# Tuning a minibinder against Clostridium Fur

Target, a Fur-family ferric uptake regulator from Clostridium: MKKKTTDISNLSEKLISNGYKITKQRCEIIKAIYENSVHMNADEIYKKVKHKKIGLSTVYRNLMILETVGIIKRINAANTSYYELQSIGEIDIHAKCIRCNKIVDIKKEKLEENAKKLIKNIKQERGSIINSASIVLSVICEKCKSEIILNRNSNKGRDG

Starting minibinder, 76 residues: QSVYEYFFNRLAEIKREHPDLYDRYRDASFPLAGAIDDDLADTAEGVEQFRRLSEAAMPRLRAEVEERRRAEEAAQ

Predicted complex (target, then binder):
């Protein structure tokens, strides 16, 4: 289970330095994302904040701003985008099936550890400050792999 | 100054000066900031209400941090 470990102490600095105010609507959207441990799409976020009279268009507008300033990240999947808080130095690793576009579960603990080592070596050699990184694995999920195998066997049996 | 501006400034201060309390202050106070009446959220009265409630919780948060630390030491 993902814990609420994201550091949000610099949120006001990120907003102000990019020319944005710390508005109640924006903070309620951040809070909704923060308080929920799972990825949420815009409609799910809206359901969490509509009791504060925050409209869906306001949610989309603020998600765009929050992504632009680096407070949240957007994860595109099959039919929708999901959002979560961005940590400085965080390495995001996920897999997406190239046939069905669904997010595929992977064991990413060792991948994250090795990716952190790679990022550290890049920083040492180039002197740049790396804010975050994203690694997307293009895969064929088990369901789609099975469909390919079944189609291959079906075609093989049709020699005629 | 609004309630959320006060909250985030205080949160940054606690991260810097009392990092062992950061997680618990954040989790206790973020919901309180959202609970302040919208009509008061941009007023000195609302900021004072939030300050009073969030600071009143600090002794409990300090005790919770100490209790968890002792439990973790006992489990080793």
């Amino acid at each position: 289970m993902k814990k609420k470990t994201t550091d949000i102490s610099n949120l006001s600095e990120k907003l102000i330095s990019n020319g944005y105010k710390i508005t109640k609507q924006r903070c309620e959207i951040i809070k909704a994302i923060y308080e929920n441990s799972v990825h949420m799409n815009a409609d799910e976020i809206y359901k969490k904040v509509k009791h504060k009279k925050i409209g869906l268009s306001t949610v989309y507008r603020n998600l765009m701003i929050l992504e632009t300033v680096g407070i949240i990240k957007r994860i595109n999947a099959a039919n929708t985008s999901y959002y979560e808080l961005q940590s400085i130095g965080e390495i995001d690793i996920h897999a997406k099936c190239i046939r069905c576009n669904k997010i595929v579960d992977i064991k990413k603990e060792k991948l994250e550890e090795n990716a952190k080592k790679l990022i550290k070596n890049i920083k040492q050699e180039r002197g740049s400050i790396i804010n975050s990184a994203s690694i997307v694995l293009s895969v064929i999920c088990e369901k789609c792999k099975s469909e390919i195998i079944l189609n291959r066997n079906s075609n093989k049996g049709r020699d005629g | 100054q609004s309630v959320y501006e006060y909250f985030f400034n205080r949160l940054a201060e606690i991260k810097r000066e009392h990092p062992d309390l950061y997680d618990r202050y954040r989790d206790a106070s973020f919901p309180l900031a959202g609970a302040i009446d919208d009509d008061l959220a941009d007023t000195a009265e609302g900021v004072e209400q939030f300050r009073r409630l969030s600071e009143a919780a600090m002794p409990r948060l300090r005790a919770e941090v100490e209790e968890r630390r002792r439990a973790e030491e006992a489990a080793q």

The site runs from the target's N-terminal loop (D7, I8, S9) across a helix where C27, I30 and Y34 lie among the charged K24, E28 and K31. Target I22 and K52 border it in loops. The binder faces this surface with helix 1 (Y4, E5, F8, L11, K15), helix 2 (Y22, R26, D27, F30, G34) and the loop that follows (D38).

All structures and outcomes here are computed predictions, untested by experiment.

## 1. F30->I

The thing to know about F30->I is that it greatly weakens the predicted interaction. On binder helix 2, F30 rests against target I8, I30, K31 and Y34. With isoleucine there, the binder has no reliable placement on the target. The smaller, branched side chain probably cannot cover this broad, mostly nonpolar patch as the ring does. F30 stays.

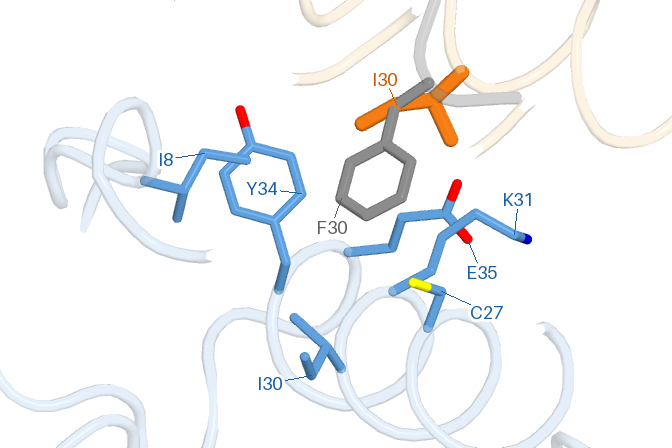
F30->I laid onto the earlier design's pose, with the old side chain gray, the new one orange and target residues, including I8, I30, K31 and Y34, blue. These views use one predicted model apiece and draw its polar contacts as dashes; a bond that most other predictions lack is treated as absent in the text.

## 2. A41->D

Once A41->D is made, the modelled interaction is about as strong as before. A41, in a binder loop, only grazes target K24. Aspartate packs against that lysine but shows no salt bridge to it, which may be why the complementary charge brings no clear benefit. The mutation is not kept.

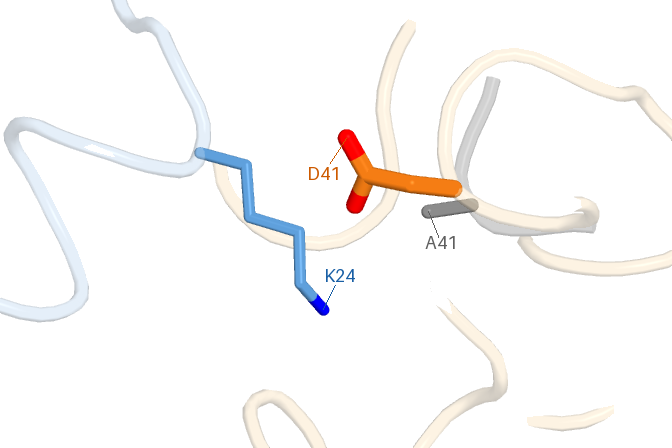
A41->D beside target K24.

## 3. K15->T

The binder bearing K15->T is predicted to engage the target far less tightly than the best design so far. K15, on binder helix 1, forms a salt bridge with target D7 and lies against S9. The variant yields no trustworthy pose. Threonine is short and neutral, so the loss of that charge pair is a likely cause. K15 stays.

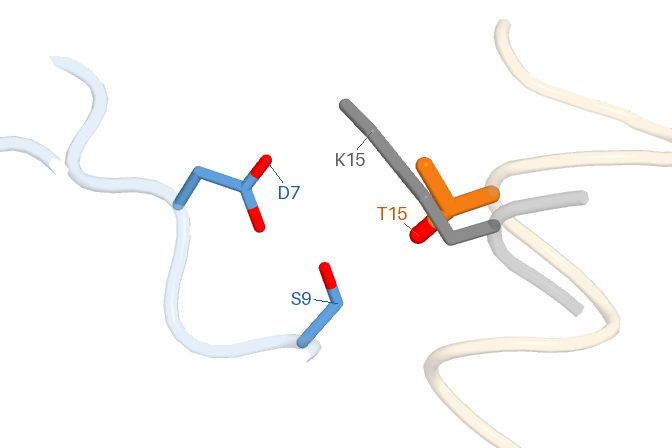
K15->T with target D7 and S9.

## 4. R26->H

If R26->H is introduced, binding is expected to weaken. From binder helix 2, R26 lies along target I8 and Y34 and hydrogen-bonds to Y34 and the backbone of K4. The variant's placement is too uncertain to read contacts from. Perhaps a rigid, polar ring is a poor substitute for the aliphatic stretch of arginine. Histidine is set aside.

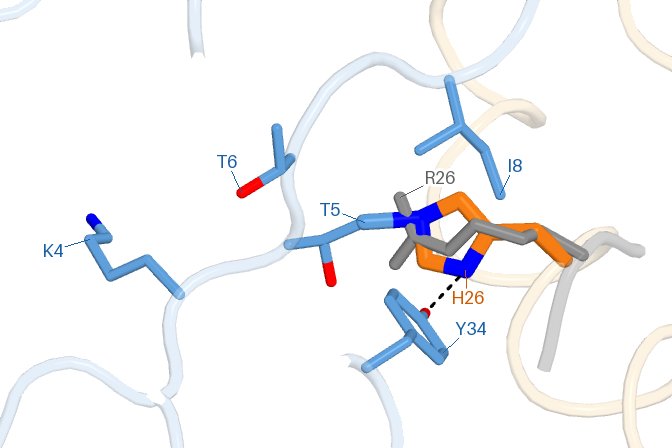
R26->H with target K4, T5, T6, I8 and Y34.

## 5. D38->Q

Following D38->Q, the complex is predicted to be about equally stable. Binder loop residue D38 packs against target K24 and forms a salt bridge with it. Glutamine keeps the packing and trades the bridge for a backbone hydrogen bond, suggesting that this charge pair is replaceable. The starting design remains the best so far.

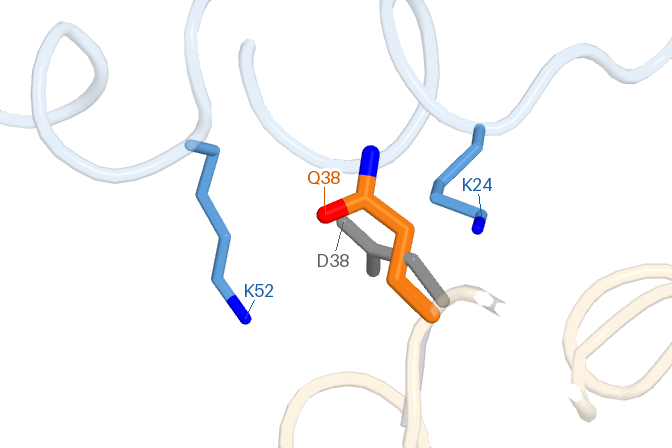
D38->Q with target K24 and K52.

## 6. F30->Q

The thing to know about F30->Q is that predicted binding falls sharply. The binder loses the ring that meets target I8, I30, K31 and Y34, and no dependable pose emerges. A polar amide presumably suits this patch badly. Since nonpolar isoleucine also fares poorly, the ring's size and flat shape seem to matter. F30 is retained.

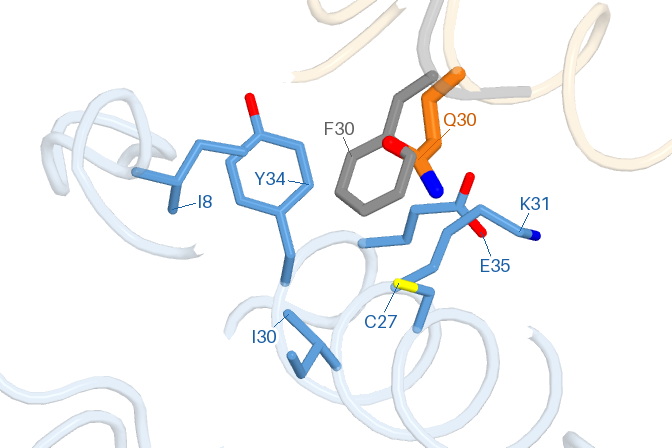
F30->Q laid onto the earlier design's pose, near target I8, I30, K31 and Y34.

## 7. R24->L

Once R24->L is made, the predicted interaction is strengthened. Binder position 24 is on helix 2, and neither arginine nor leucine holds a consistent contact with the target, so the contacts do not explain the gain. An effect on the binder's own packing or net charge is possible. The mutation is carried forward.

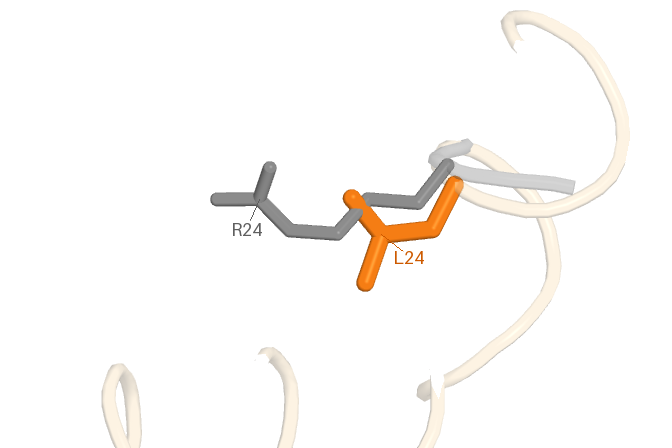
R24->L, with no target residue near enough to be drawn.

## 8. K15->L

The binder bearing K15->L is modelled as holding the target much less tightly than the best design so far. On helix 1, leucine gives up the salt bridge to target D7 and only brushes D7 and S9. Binder F8 also shifts, gaining target I8 and losing C27. Leucine suits helices well, so this result and the threonine one both point to a need for lysine's charge and reach. K15 stays.

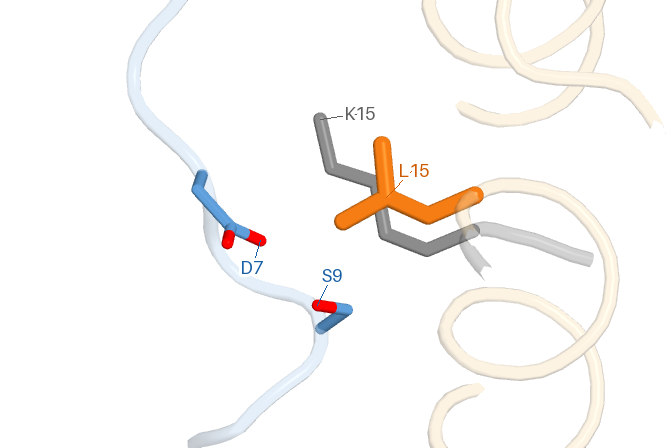
K15->L with target D7 and S9.

## 9. G34->S

If G34->S is introduced, binding is predicted to improve. On binder helix 2, G34 offers only a backbone hydrogen bond to target K52. Serine keeps it, adds a backbone bond to target K24, hydrogen-bonds to E28 and packs against K31. Binder I36 also gains a backbone bond to target K24, while binder D38 loses a salt bridge to K52. The small hydroxyl side chain appears to fit well among these charged residues. S34 joins L24 in the best design so far.

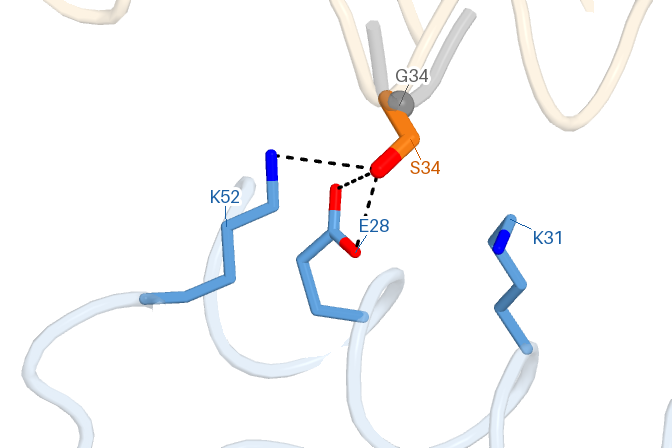
G34->S with target E28, K31 and K52.

## 10. A41->R

Following A41->R, the modelled complex is far less stable. Where the binder's loop alanine hardly reaches target K24, arginine packs against it and brings a positive charge close to target K52. Binder S34 and I36 lose their backbone bonds to K24, and binder Y4 loses its packing against target E28. Given that aspartate is tolerated here, charge repulsion is a plausible cause. A41 stays.

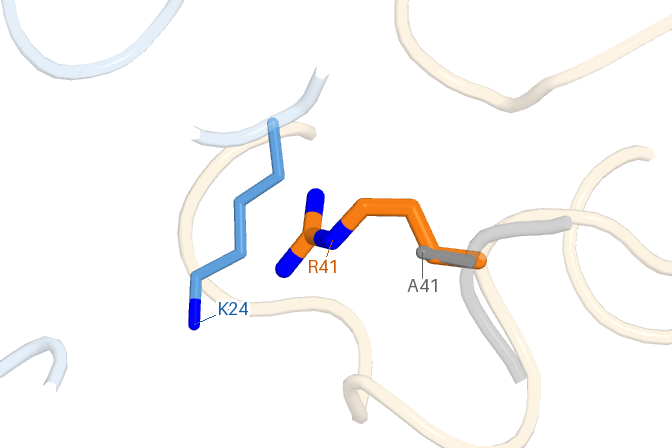
A41->R beside target K24.

## 11. D27->E

The thing to know about D27->E is that it weakens the computed interaction. Both acids hydrogen-bond from binder helix 2 to target Y34, so the contacts leave the loss unexplained. A longer, more flexible side chain may cost more to hold in place for the same bond. D27 is retained.

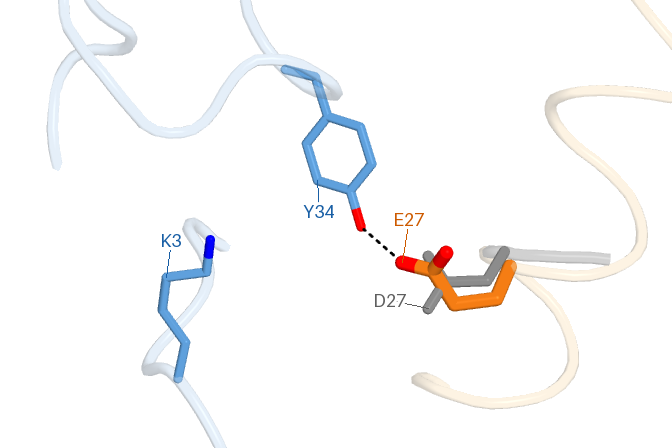
D27->E with target K3 and Y34.

## 12. R26->I

Once R26->I is made, the interaction is predicted to be stronger. Isoleucine keeps helix 2 packed against target I8 and Y34, without arginine's hydrogen bond to Y34. Nearby, binder K15 gains packing against target D7, and binder Y22 trades its hydrogen bond to D7 for one to the backbone of target T6. Binder F30 exchanges target I8 for I30, and binder I36 loses its backbone bond to target K24.

Nonpolar contact seems to be what counts at position 26, and isoleucine supplies it without a charged tip. I26 is carried forward with L24 and S34.

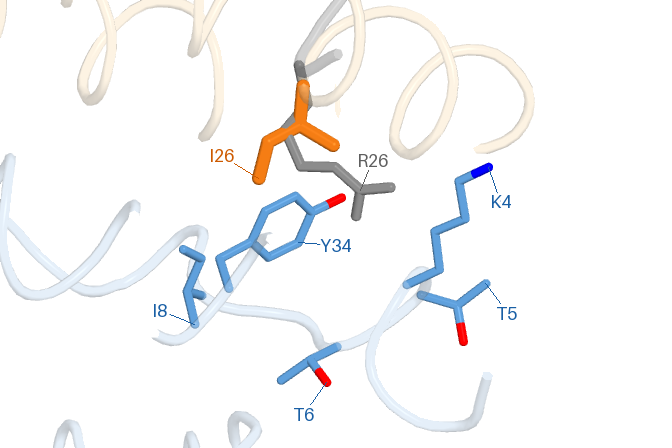
R26->I with target K4, T5, T6, I8 and Y34.

## 13. D38->W

The binder bearing D38->W is expected to engage the target less tightly than the best design so far. In the loop, tryptophan replaces the salt bridge to target K24 with a backbone hydrogen bond and spreads over K24, Q25, E28 and K52. Binder N9, F30 and D42 gain contacts with target S12, I8 and K24, respectively.

At the other end of the site, binder K15 loses packing against target D7, and binder Y22 and D27 lose their hydrogen bonds to the target's T6 backbone and Y34. The bulky ring may cover charged groups that prefer water while shifting the binder's seat. D38 stays.

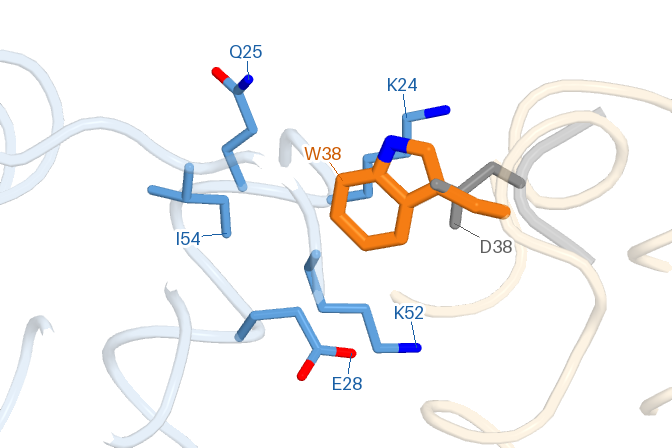
D38->W with target K24, Q25, E28, K52 and I54.

## 14. S2->N

If S2->N is introduced, predicted binding stays about the same. S2, in the binder's N-terminal loop, scarcely meets target I22, whereas asparagine hydrogen-bonds to its backbone. However, binder Y22 and D27 lose their bonds to target T6 and Y34, and binder F30 trades target I30 for I8. The gains and losses may cancel. The mutation is not kept.

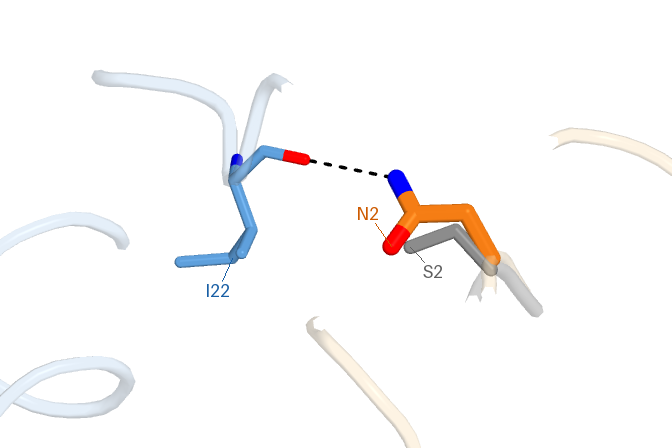
S2->N beside target I22.

## 15. Y4->I

Following Y4->I, the complex is predicted to be much less stable. Y4, on binder helix 1, lies against target K24, C27 and E28 and hydrogen-bonds to E28. The variant cannot be placed with confidence. Isoleucine removes both the ring and the hydroxyl, and either loss could be responsible. Y4 stays.

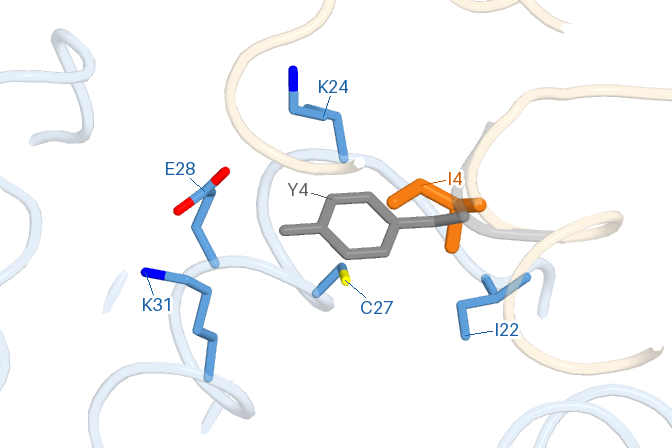
Y4->I with target I22, K24, C27, E28 and K31.

## 16. I26->M

The thing to know about I26->M is that it leaves the predicted interaction essentially unchanged. Like isoleucine, methionine packs from helix 2 against target I8 and Y34. Binder D27 gains a salt bridge to target K3, while binder F8 and L11 lose their packing against target I8 and S9, respectively. The patch appears to accept nonpolar chains of different shapes. With no clear gain, I26 stays.

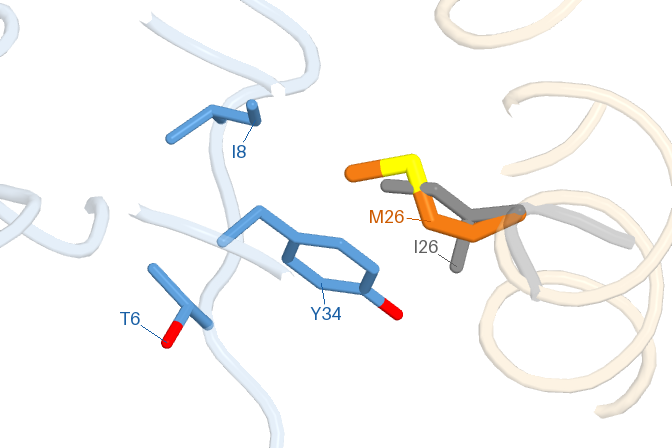
I26->M with target T6, I8 and Y34.

## 17. D27->N

Once D27->N is made, the modelled interaction is preserved. Asparagine maintains the hydrogen bond from binder helix 2 to target Y34 at nearly the same size as aspartate. Read alongside the glutamate variant, this suggests that length matters more than charge here. D27 is retained.

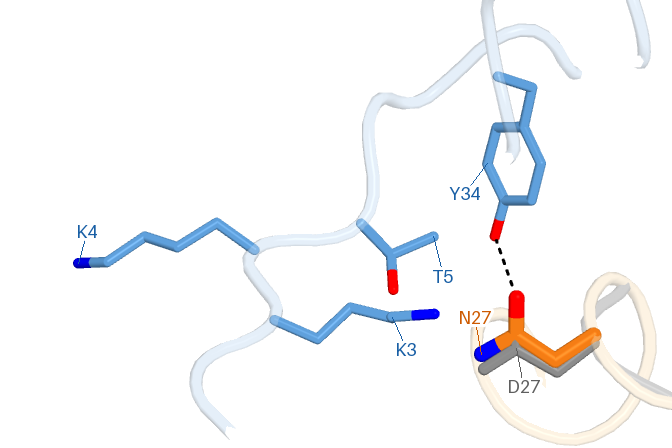
D27->N with target K3, K4, T5 and Y34.

## 18. I26->E

The binder bearing I26->E is predicted to engage the target far less tightly than the best design so far. Glutamate still packs from helix 2 against target I8 and Y34, and adds a hydrogen bond to Y34. Binder F30 and I36 regain their contacts with target I8 and K24. Binder Y22 recovers its hydrogen bond to target D7 but loses its packing there and its bond to the T6 backbone, and binder K15 comes off target S9.

The likely cost is a negative charge pressed against a nonpolar patch, which the new hydrogen bonds do not appear to repay. I26 stays.

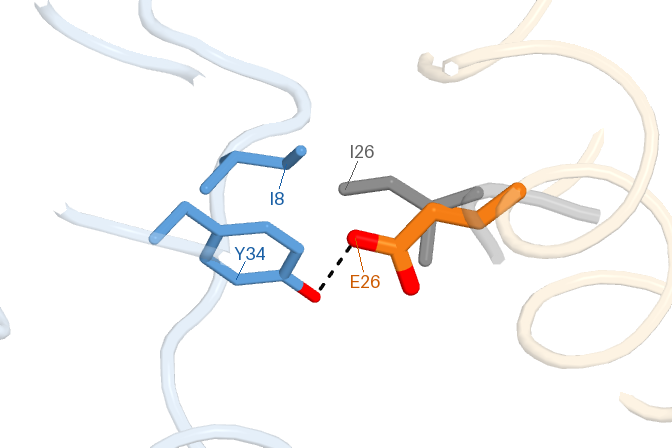
I26->E with target I8 and Y34.

## The final design

The best design overall carries R24->L/R26->I/G34->S. It is predicted to bind far better than the start, and its interface is modelled with confidence.

Final sequence: QSVYEYFFNRLAEIKREHPDLYDLYIDASFPLASAIDDDLADTAEGVEQFRRLSEAAMPRLRAEVEERRRAEEAAQ

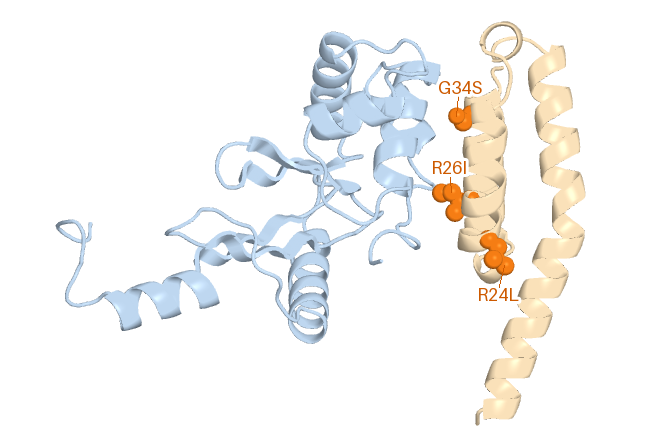
The whole final complex, with the target pale blue, the binder pale orange and the side chains changed by R24->L/R26->I/G34->S as orange spheres.

## What this target wants from a binder

The predictions favor three binder anchors: tyrosine at 4 against target K24, C27 and E28, lysine at 15 paired with target D7, and phenylalanine at 30 against target I30, K31 and Y34. Every replacement tried at these positions greatly weakens predicted binding. Binder E5, F8, L11, A12 and Y22 also line the interface, but their preferences are untested.

On helix 2, the predictions favor a nonpolar chain at 26, isoleucine or methionine, over target I8 and Y34. They favor a short hydrogen-bonding residue at 27, aspartate or asparagine, and serine over glycine at 34, where it reaches target E28. Leucine is preferred to arginine at binder position 24, for reasons the contacts do not reveal. The loops are more forgiving, accepting asparagine at 2, glutamine at 38 and aspartate at 41 without clear gain.

In the binder, the predictions argue against histidine and especially glutamate at 26, the longer acid at 27, bulky tryptophan at 38, and arginine at 41 beside the target's K24 and K52. Added contacts appear to help only where the side chain's size and charge suit the surface it meets.